The target is the endoribonuclease YbeY from Actinomycetota, an enzyme involved in ribosomal RNA maturation. The site is a mostly helical surface, where a long helix lies beside a stretch of helix, loop and helix.

The target sequence, which may be one domain of the protein: MTIEVSNESGIDVSEEELISVARFVIGKMDVNPAAELSMLLLDTAAMADLHMRWMDLPGPTDVMSFPMDELEPGGRPDAPEPGPSMLGDIVLCPEFAAKQAADAGHTLGQELALLTVHGVLHLLGYDHAEPDEEKEMFALQRELLEEWVADQVQAYHQDRQSQKDQRLLDKSRYFDELNHGDTP

The starting design, a 63-residue helical minibinder: MREERRRAWKEIYRQGLRLYAPGLSEEFMRDFERRLEEAMDRGEDLLVVSAEAAAEAEEAAER

Modelled complex:
């Protein structure tokens, strides 16, 4: 699956972490493994402009989701082969999310991960217009985040183990060099 | 609201570690929860705390 991130927000974020959580949700929800997603990070002014254009609402927001057909005029019958399935676009505003994160007492990264999960679920047709739908969607979001954390712990642990092994290898080479008396 | 979100995030990371390493003792998990609370008070990355706890558990198992 292909997940592209374009950061035009002016705020440094871990694009790799955003891709990681989005990929995780897409995989867990049994979406086509060739699925494609576009993620765009905007500053407050650009998000406010987009929010007005699409929702007729003033000011920025934290996340907007655009299923494939909403950002392109008409469905085109020019996808002639079984290929990647385009989910659509997720647009985030890290500056707005940072304010929400501070108000909630957690990090920007945590907020963006939540908003990414939320955005992907919306692209897949989940909604929270009714109270029962809201409970189901938020419960699913929480479960996905818990599982994603477990996956990230595993990845982080494996990376640390790889670095430890490389340091042991480097020390072995260094001691060999000292014992042979070689100096470059 | 802040306290509710704090508890929610603490539980997410606690369950995440439990999913990664389901055999951890209740004592280990209580200590981990305390570490999460301290990290949240300092604004530290909870994923790093979780990964360090996972590494400690694995090192203990190697002995």
């Amino acid at each position: 699956m292909t997940i592209e991130v374009s950061n035009e927000s002016g705020i440094d974020v871990s694009e790799e972490e955003l891709i990681s959580v989005a990929r995780f949700v897409i995989g867990k929800m049994d979406v086509n493994p060739a699925a494609e997603l576009s993620m765009l990070l905007l500053d407050t002014a650009a998000m406010a402009d987009l929010h007005m254009r699409w929702m007729d609402l003033p000011g920025p927001t934290d996340v907007m989701s655009f299923p494939m057909d909403e950002l392109e005029p008409g469905g085109r019958p020019d996808a002639p082969e079984p290929g990647p399935s385009m989910l659509g676009d997720i647009v985030l505003c890290p500056e707005f999310a940072a304010k929400q994160a501070a108000d909630a007492g957690h990090t920007l990264g945590q907020e963006l991960a939540l908003l990414t999960v939320h955005g992907v679920l919306h692209l897949l047709g989940y909604d929270h217009a009714e109270p029962d739908e809201e409970k189901e969607m938020f419960a699913l979001q929480r479960e996905l985040l818990e599982e994603w954390v477990a996956d990230q712990v595993q990845a982080y642990h494996q990376d640390r183990q790889s670095q430890k092994d490389q340091r042991l290898l480097d020390k072995s080479r260094y001691f060999d060099e000292l014992n042979h008396g070689d100096t470059p | 609201m802040r306290e509710e979100r704090r508890r929610a995030w603490k539980e997410i990371y606690r369950q995440g570690l439990r999913l990664y390493a389901p055999g951890l003792s209740e004592e280990f998990m209580r200590d981990f929860e305390r570490r999460l609370e301290e990290a949240m008070d300092r604004g530290e990355d909870l994923l790093v705390v979780s990964a360090e706890a996972a590494a400690e558990a694995e090192e203990a198992a190697e002995r």

All structures and outcomes here are computed predictions, untested by experiment.

The site runs mainly from Q100 to L114 and from R142 to R160 of the target, and the binder meets it with its first and third helices. Each candidate makes one or more swaps in the baseline, the best design so far.

## Candidate 1: I12M and S50N

Would I12M with S50N tighten or loosen the grip on the target? Loosen it greatly, by prediction. The binder's I12, on the first helix, rests against target L145 and E146, while S50, on the third, grazes target V153. After the swaps, the binder cannot be placed reliably. Flexible methionine may fit less well than compact, branched isoleucine, but the asparagine could also be responsible. Both swaps are dropped.

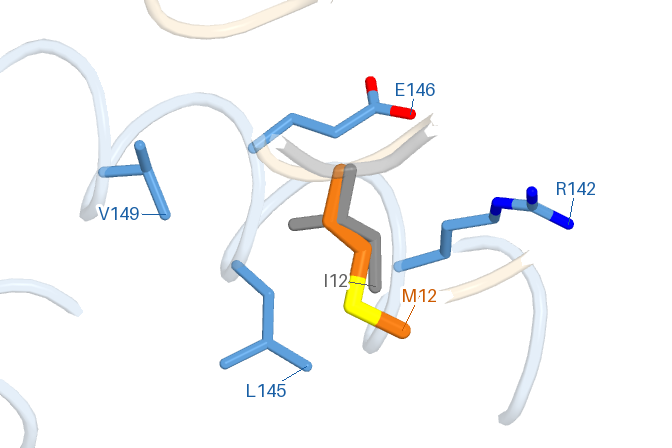
I12M laid onto the baseline's pose, with the old side chain gray, the new one orange, and target R142, L145, E146 and V149 blue. Dashes in these pictures mark polar contacts in a single prediction; the text follows the consensus of the predictions, so the two can differ.

## Candidate 2: R2Q and E52Q

Would R2Q with E52Q be a step backward? No, the prediction is more like standing still. At the start of the first helix, position 2 trades contact with target G105 for D103. On the third helix, E52 only brushes target R160, and glutamine finds no lasting partner. Neither binder charge seems to contribute much, and the baseline stays.

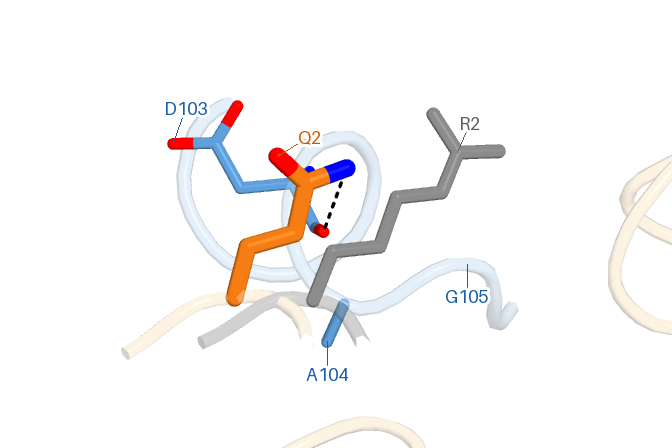
R2Q beside target D103, A104 and G105.

## Candidate 3: R5H

How does the R5H variant bind compared with the baseline? It is predicted to bind about as well. The first helix's R5 lies against target A104, which the shorter histidine hardly reaches. That contact appears to matter little, and the swap is not kept.

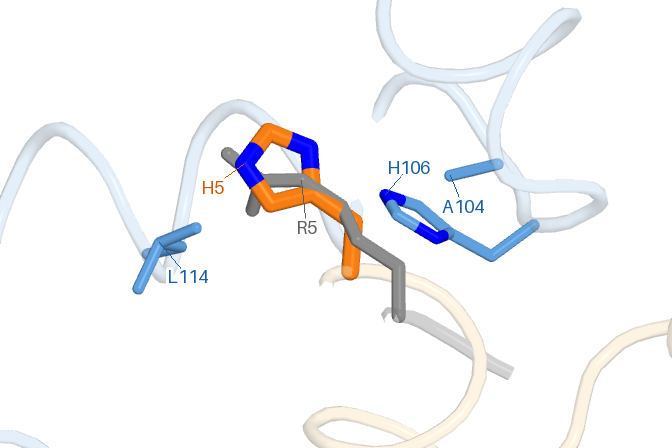
R5H with target A104, H106 and L114.

## Candidate 4: I12Q

Would you expect I12Q to destabilise the complex? Yes, the modelled complex is far less stable. Isoleucine sits against target L145 and E146, whereas glutamine leaves the binder without a dependable docking position. This swap comes alone, so it shows that position 12 matters. A polar amide probably makes a poor partner for the leucine and the glutamate's carbon stem. I12 stays.

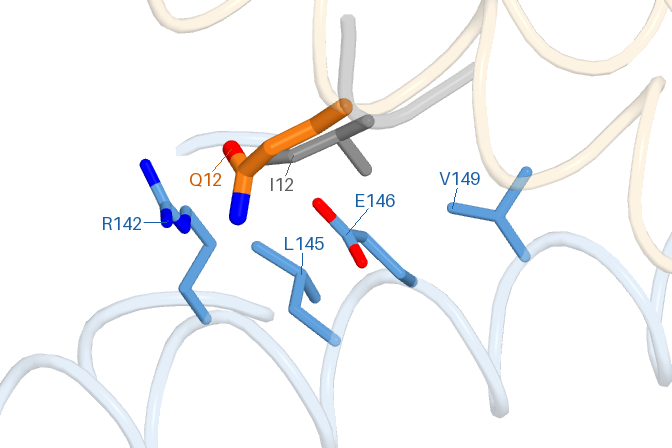
I12Q among target R142, L145, E146 and V149.

## Candidate 5: Y13K and L47F

After Y13K and L47F, does binding go down? Yes, predicted binding falls sharply. In the baseline, Y13 on the first helix covers target V149, and L47 on the third meets target Q152 and V153. The variant has no trustworthy bound arrangement. Lysine may bring charge onto a nonpolar patch, or the rigid phenylalanine ring may crowd the target helix. The effects cannot be separated, and both swaps are discarded.

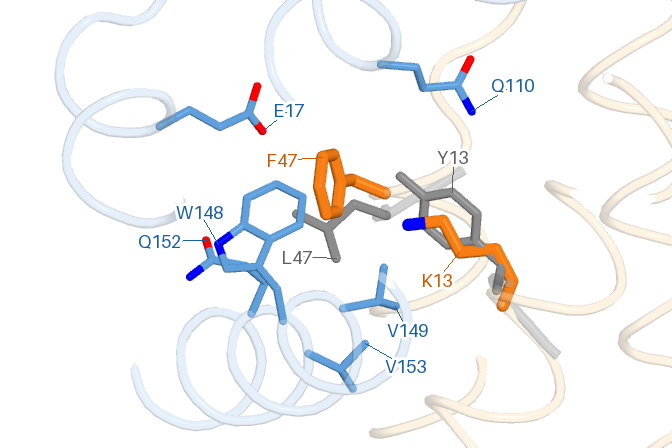
L47F and Y13K laid onto the baseline's pose, near target Q110, W148, V149, Q152 and V153.

## Candidate 6: R2Y and E11S

Do R2Y and E11S undermine what the baseline does well? No, the candidate is predicted to keep pace. Tyrosine spreads over target D103, A104 and G105, where arginine meets only G105. Further along the first helix, position 11 skims target R142 and E146 before and after. Binder L46 also picks up target Q110. Wider contact brings no evident benefit here, so the baseline stands.

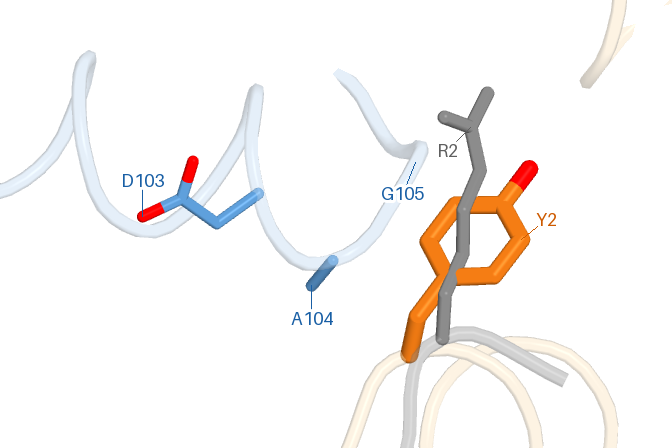
R2Y alongside target D103, A104 and G105.

## Candidate 7: Q15E

Would Q15E tighten or loosen the grip? Likely neither, according to the prediction. This first-helix position leans on target E146 with either side chain. Glutamate puts like charges together, but binder E11 gains a salt bridge with target R142, and binder L46 reaches target Q110. These effects may cancel, or each may be small. The swap is not carried forward.

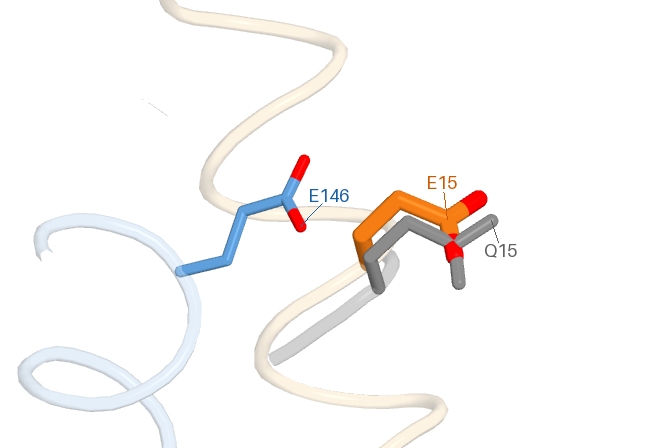
Q15E next to target E146.

## Candidate 8: V48Y

Would V48Y set the binder back? No, its predicted binding hardly moves. On the third helix, valine grazes target Y156, while the larger tyrosine reaches target F175, outside the main site. Binder R2 adds a hydrogen bond to the backbone of target D103, and binder L46 meets target Q110. The contacts do not explain why nothing improves. V48 remains.

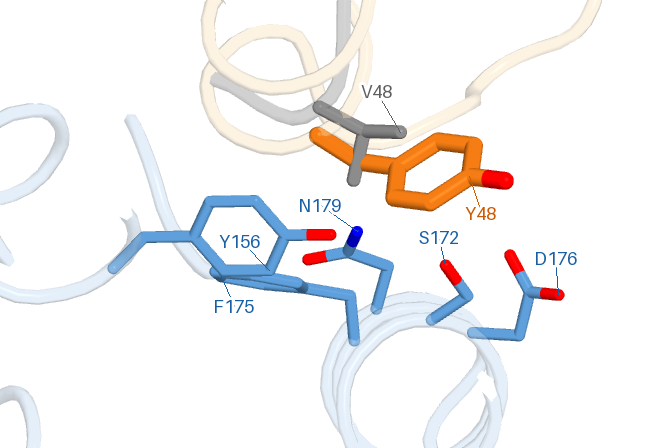
V48Y with target Y156, S172, F175, D176 and N179.

## Candidate 9: L47M and S50T

How does the variant with L47M and S50T compare with the baseline? It is predicted to bind more tightly. On the third helix, leucine touches target Q152 and V153, whereas methionine lies along W148, V149 and Q152. Threonine settles against target V153, which serine only brushes. Binder E58 loses its hydrogen bond to target H157.

Methionine's flexibility and threonine's extra methyl group plausibly improve the nonpolar fit, though neither can take the credit alone. Both swaps enter the baseline.

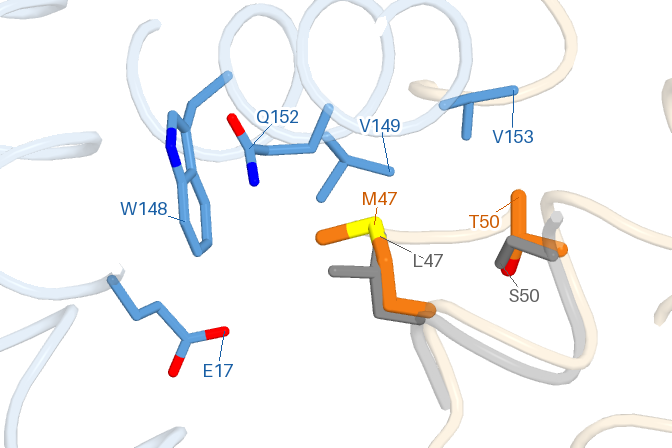
L47M and S50T with target W148, V149, Q152 and V153.

## Candidate 10: R5K

Would you expect R5K to destabilise the complex? No, its computed stability stays about level. Lysine keeps arginine's positive charge and its contact with target A104. Together with the histidine result, this suggests a tolerant position on the first helix. The baseline keeps R5.

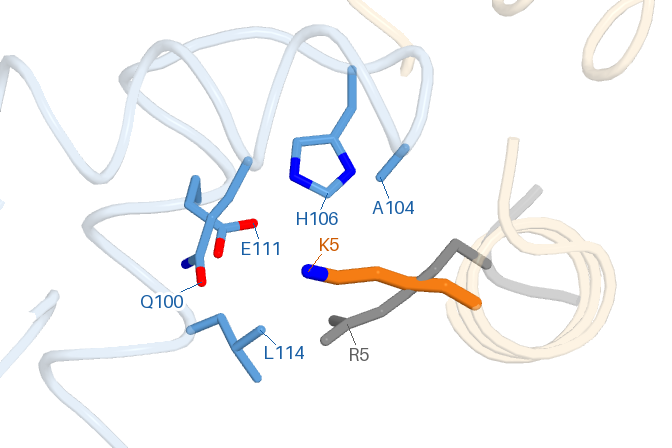
R5K amid target Q100, A104, H106, E111 and L114.

## Candidate 11: Y13V

Does binding drop after Y13V? No, it is predicted to stay level. Valine still covers target V149 from the first helix. Binder W9 moves its hydrogen bond from target H106 to the backbone of Q110, and binder M47 loses touch with target W148. A small nonpolar side chain seems able to stand in for the ring at position 13, but without a gain, Y13 stays.

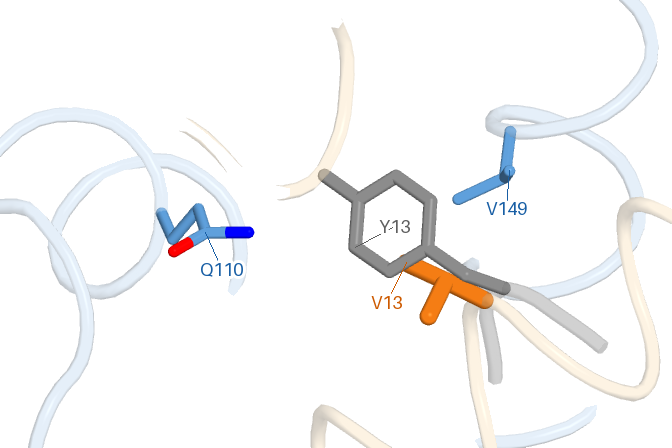
Y13V near target Q110 and V149.

## Candidate 12: W9M

Does W9M undermine what the baseline does well? No, it builds on it, with better predicted binding. On the first helix, tryptophan hydrogen-bonds to target H106 and lies against H106, Q110 and L114. Methionine keeps only the packing with H106 and Q110, while binder E11 gains contact with target R142.

The contacts alone do not explain the gain, though a slimmer, flexible side chain may settle more easily beside the target loop. W9M joins the baseline.

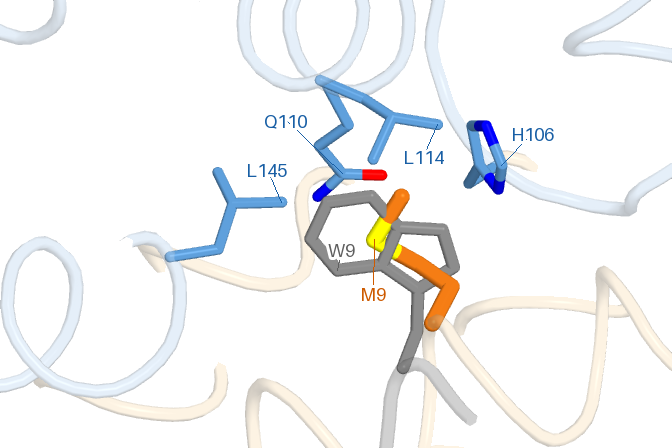
W9M with target H106, Q110, L114 and L145.

## Candidate 13: Y20G and M40I

Would Y20G with M40I tighten or loosen the grip? Loosen it, the prediction says. The first helix's Y20 covers target A150, V153 and Q154, which glycine scarcely reaches. On the second helix, M40 brushes target A104 and G105, and isoleucine only G105.

Binder L19 and T50 lose their packing with target E147 and V153, respectively. Binder A55 gains contact with target R160, and binder E58 a hydrogen bond to target Q161. Glycine is the likelier culprit, since it removes a broad side chain and tends to weaken helices, but it is not tested alone. Neither swap is kept.

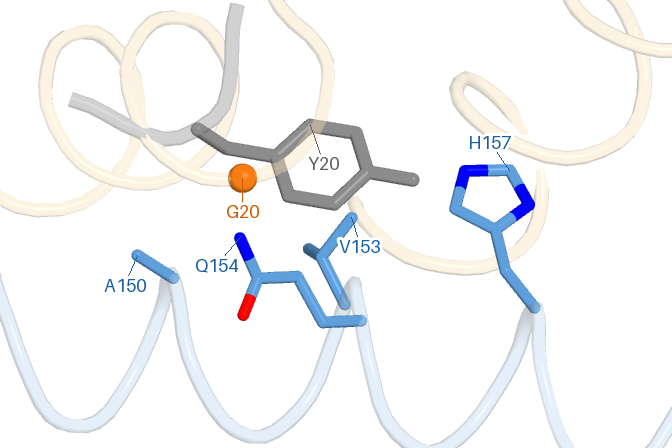
Y20G opposite target A150, V153, Q154 and H157.

## Candidate 14: R6G and A55S

Would R6G with A55S be a step backward? No, predicted binding stands about still. On the first helix, R6 skims target A104 and G105, and glycine only A104. On the third, position 55 trades a faint contact with target R160 for one with H157. Both positions seem peripheral, and the baseline is unchanged.

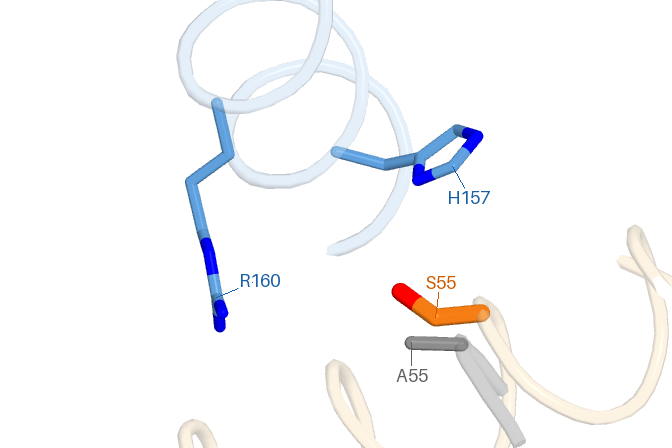
A55S near target H157 and R160.

## Candidate 15: M40Q and A54S

How does the variant with M40Q and A54S bind compared with the baseline? More tightly, as modelled. On the third helix, A54 hardly reaches target V153, whereas serine rests against target H157 and hydrogen-bonds to it. Position 40, on the second helix, goes from grazing target A104 and G105 to grazing only G105. Binder E11 and T50 lose their packing with target R142 and V153, respectively.

Pairing a small hydroxyl with histidine is the most visible explanation, although glutamine may contribute. Both swaps are kept.

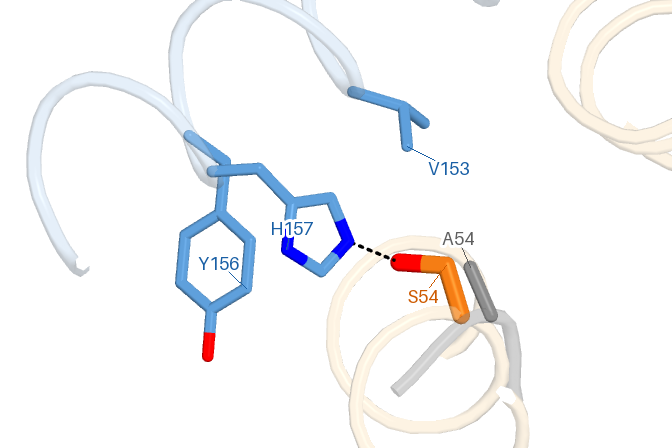
A54S beside target V153, Y156 and H157.

## What this target wants

The best design is candidate 15, which carries W9M, M40Q, L47M, S50T and A54S. It is predicted to bind far better than the starting design, with a confidently modelled interface.

Its sequence: MREERRRAMKEIYRQGLRLYAPGLSEEFMRDFERRLEEAQDRGEDLMVVTAEASAEAEEAAER

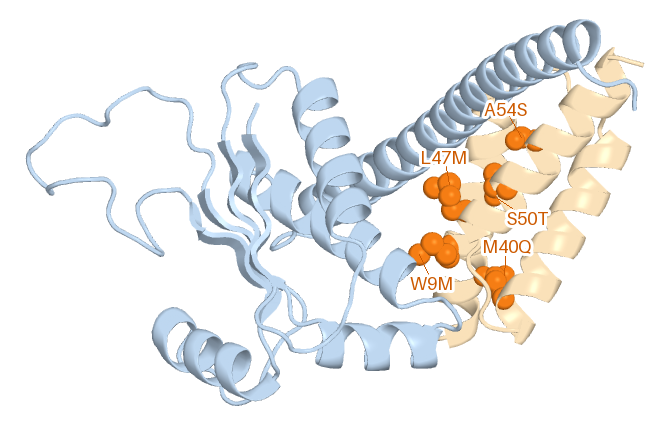
The whole final complex, with the target pale blue, the binder pale orange, and side chains that differ from the start as orange spheres.

The predictions favor a largely nonpolar face along the target's long helix. From the binder's first helix, I12 meets target L145 and E146, Y13 covers V149, L19 meets E146 and E147, and Y20 spans A150, V153, Q154 and H157. Isoleucine is the best choice tried at 12, while 13 accepts tyrosine or valine. At 9, facing target H106 and Q110, flexible methionine is preferred to tryptophan.

On the third helix, they favor methionine at 47, against target W148, V149 and Q152, together with threonine at 50. They also favor serine at 54, hydrogen-bonded to target H157, together with glutamine at 40 on the second helix. Each of these gains is shown only for the pair.

The clearest thing to avoid is polar glutamine at 12. The pairs I12M with S50N, Y13K with L47F, and Y20G with M40I also weaken predicted binding. The swaps tried at binder positions 2, 5, 6, 11, 15, 48, 52 and 55 change little, even when they add contacts, which suggests that fit at the centre of this site matters more than reach around its edge.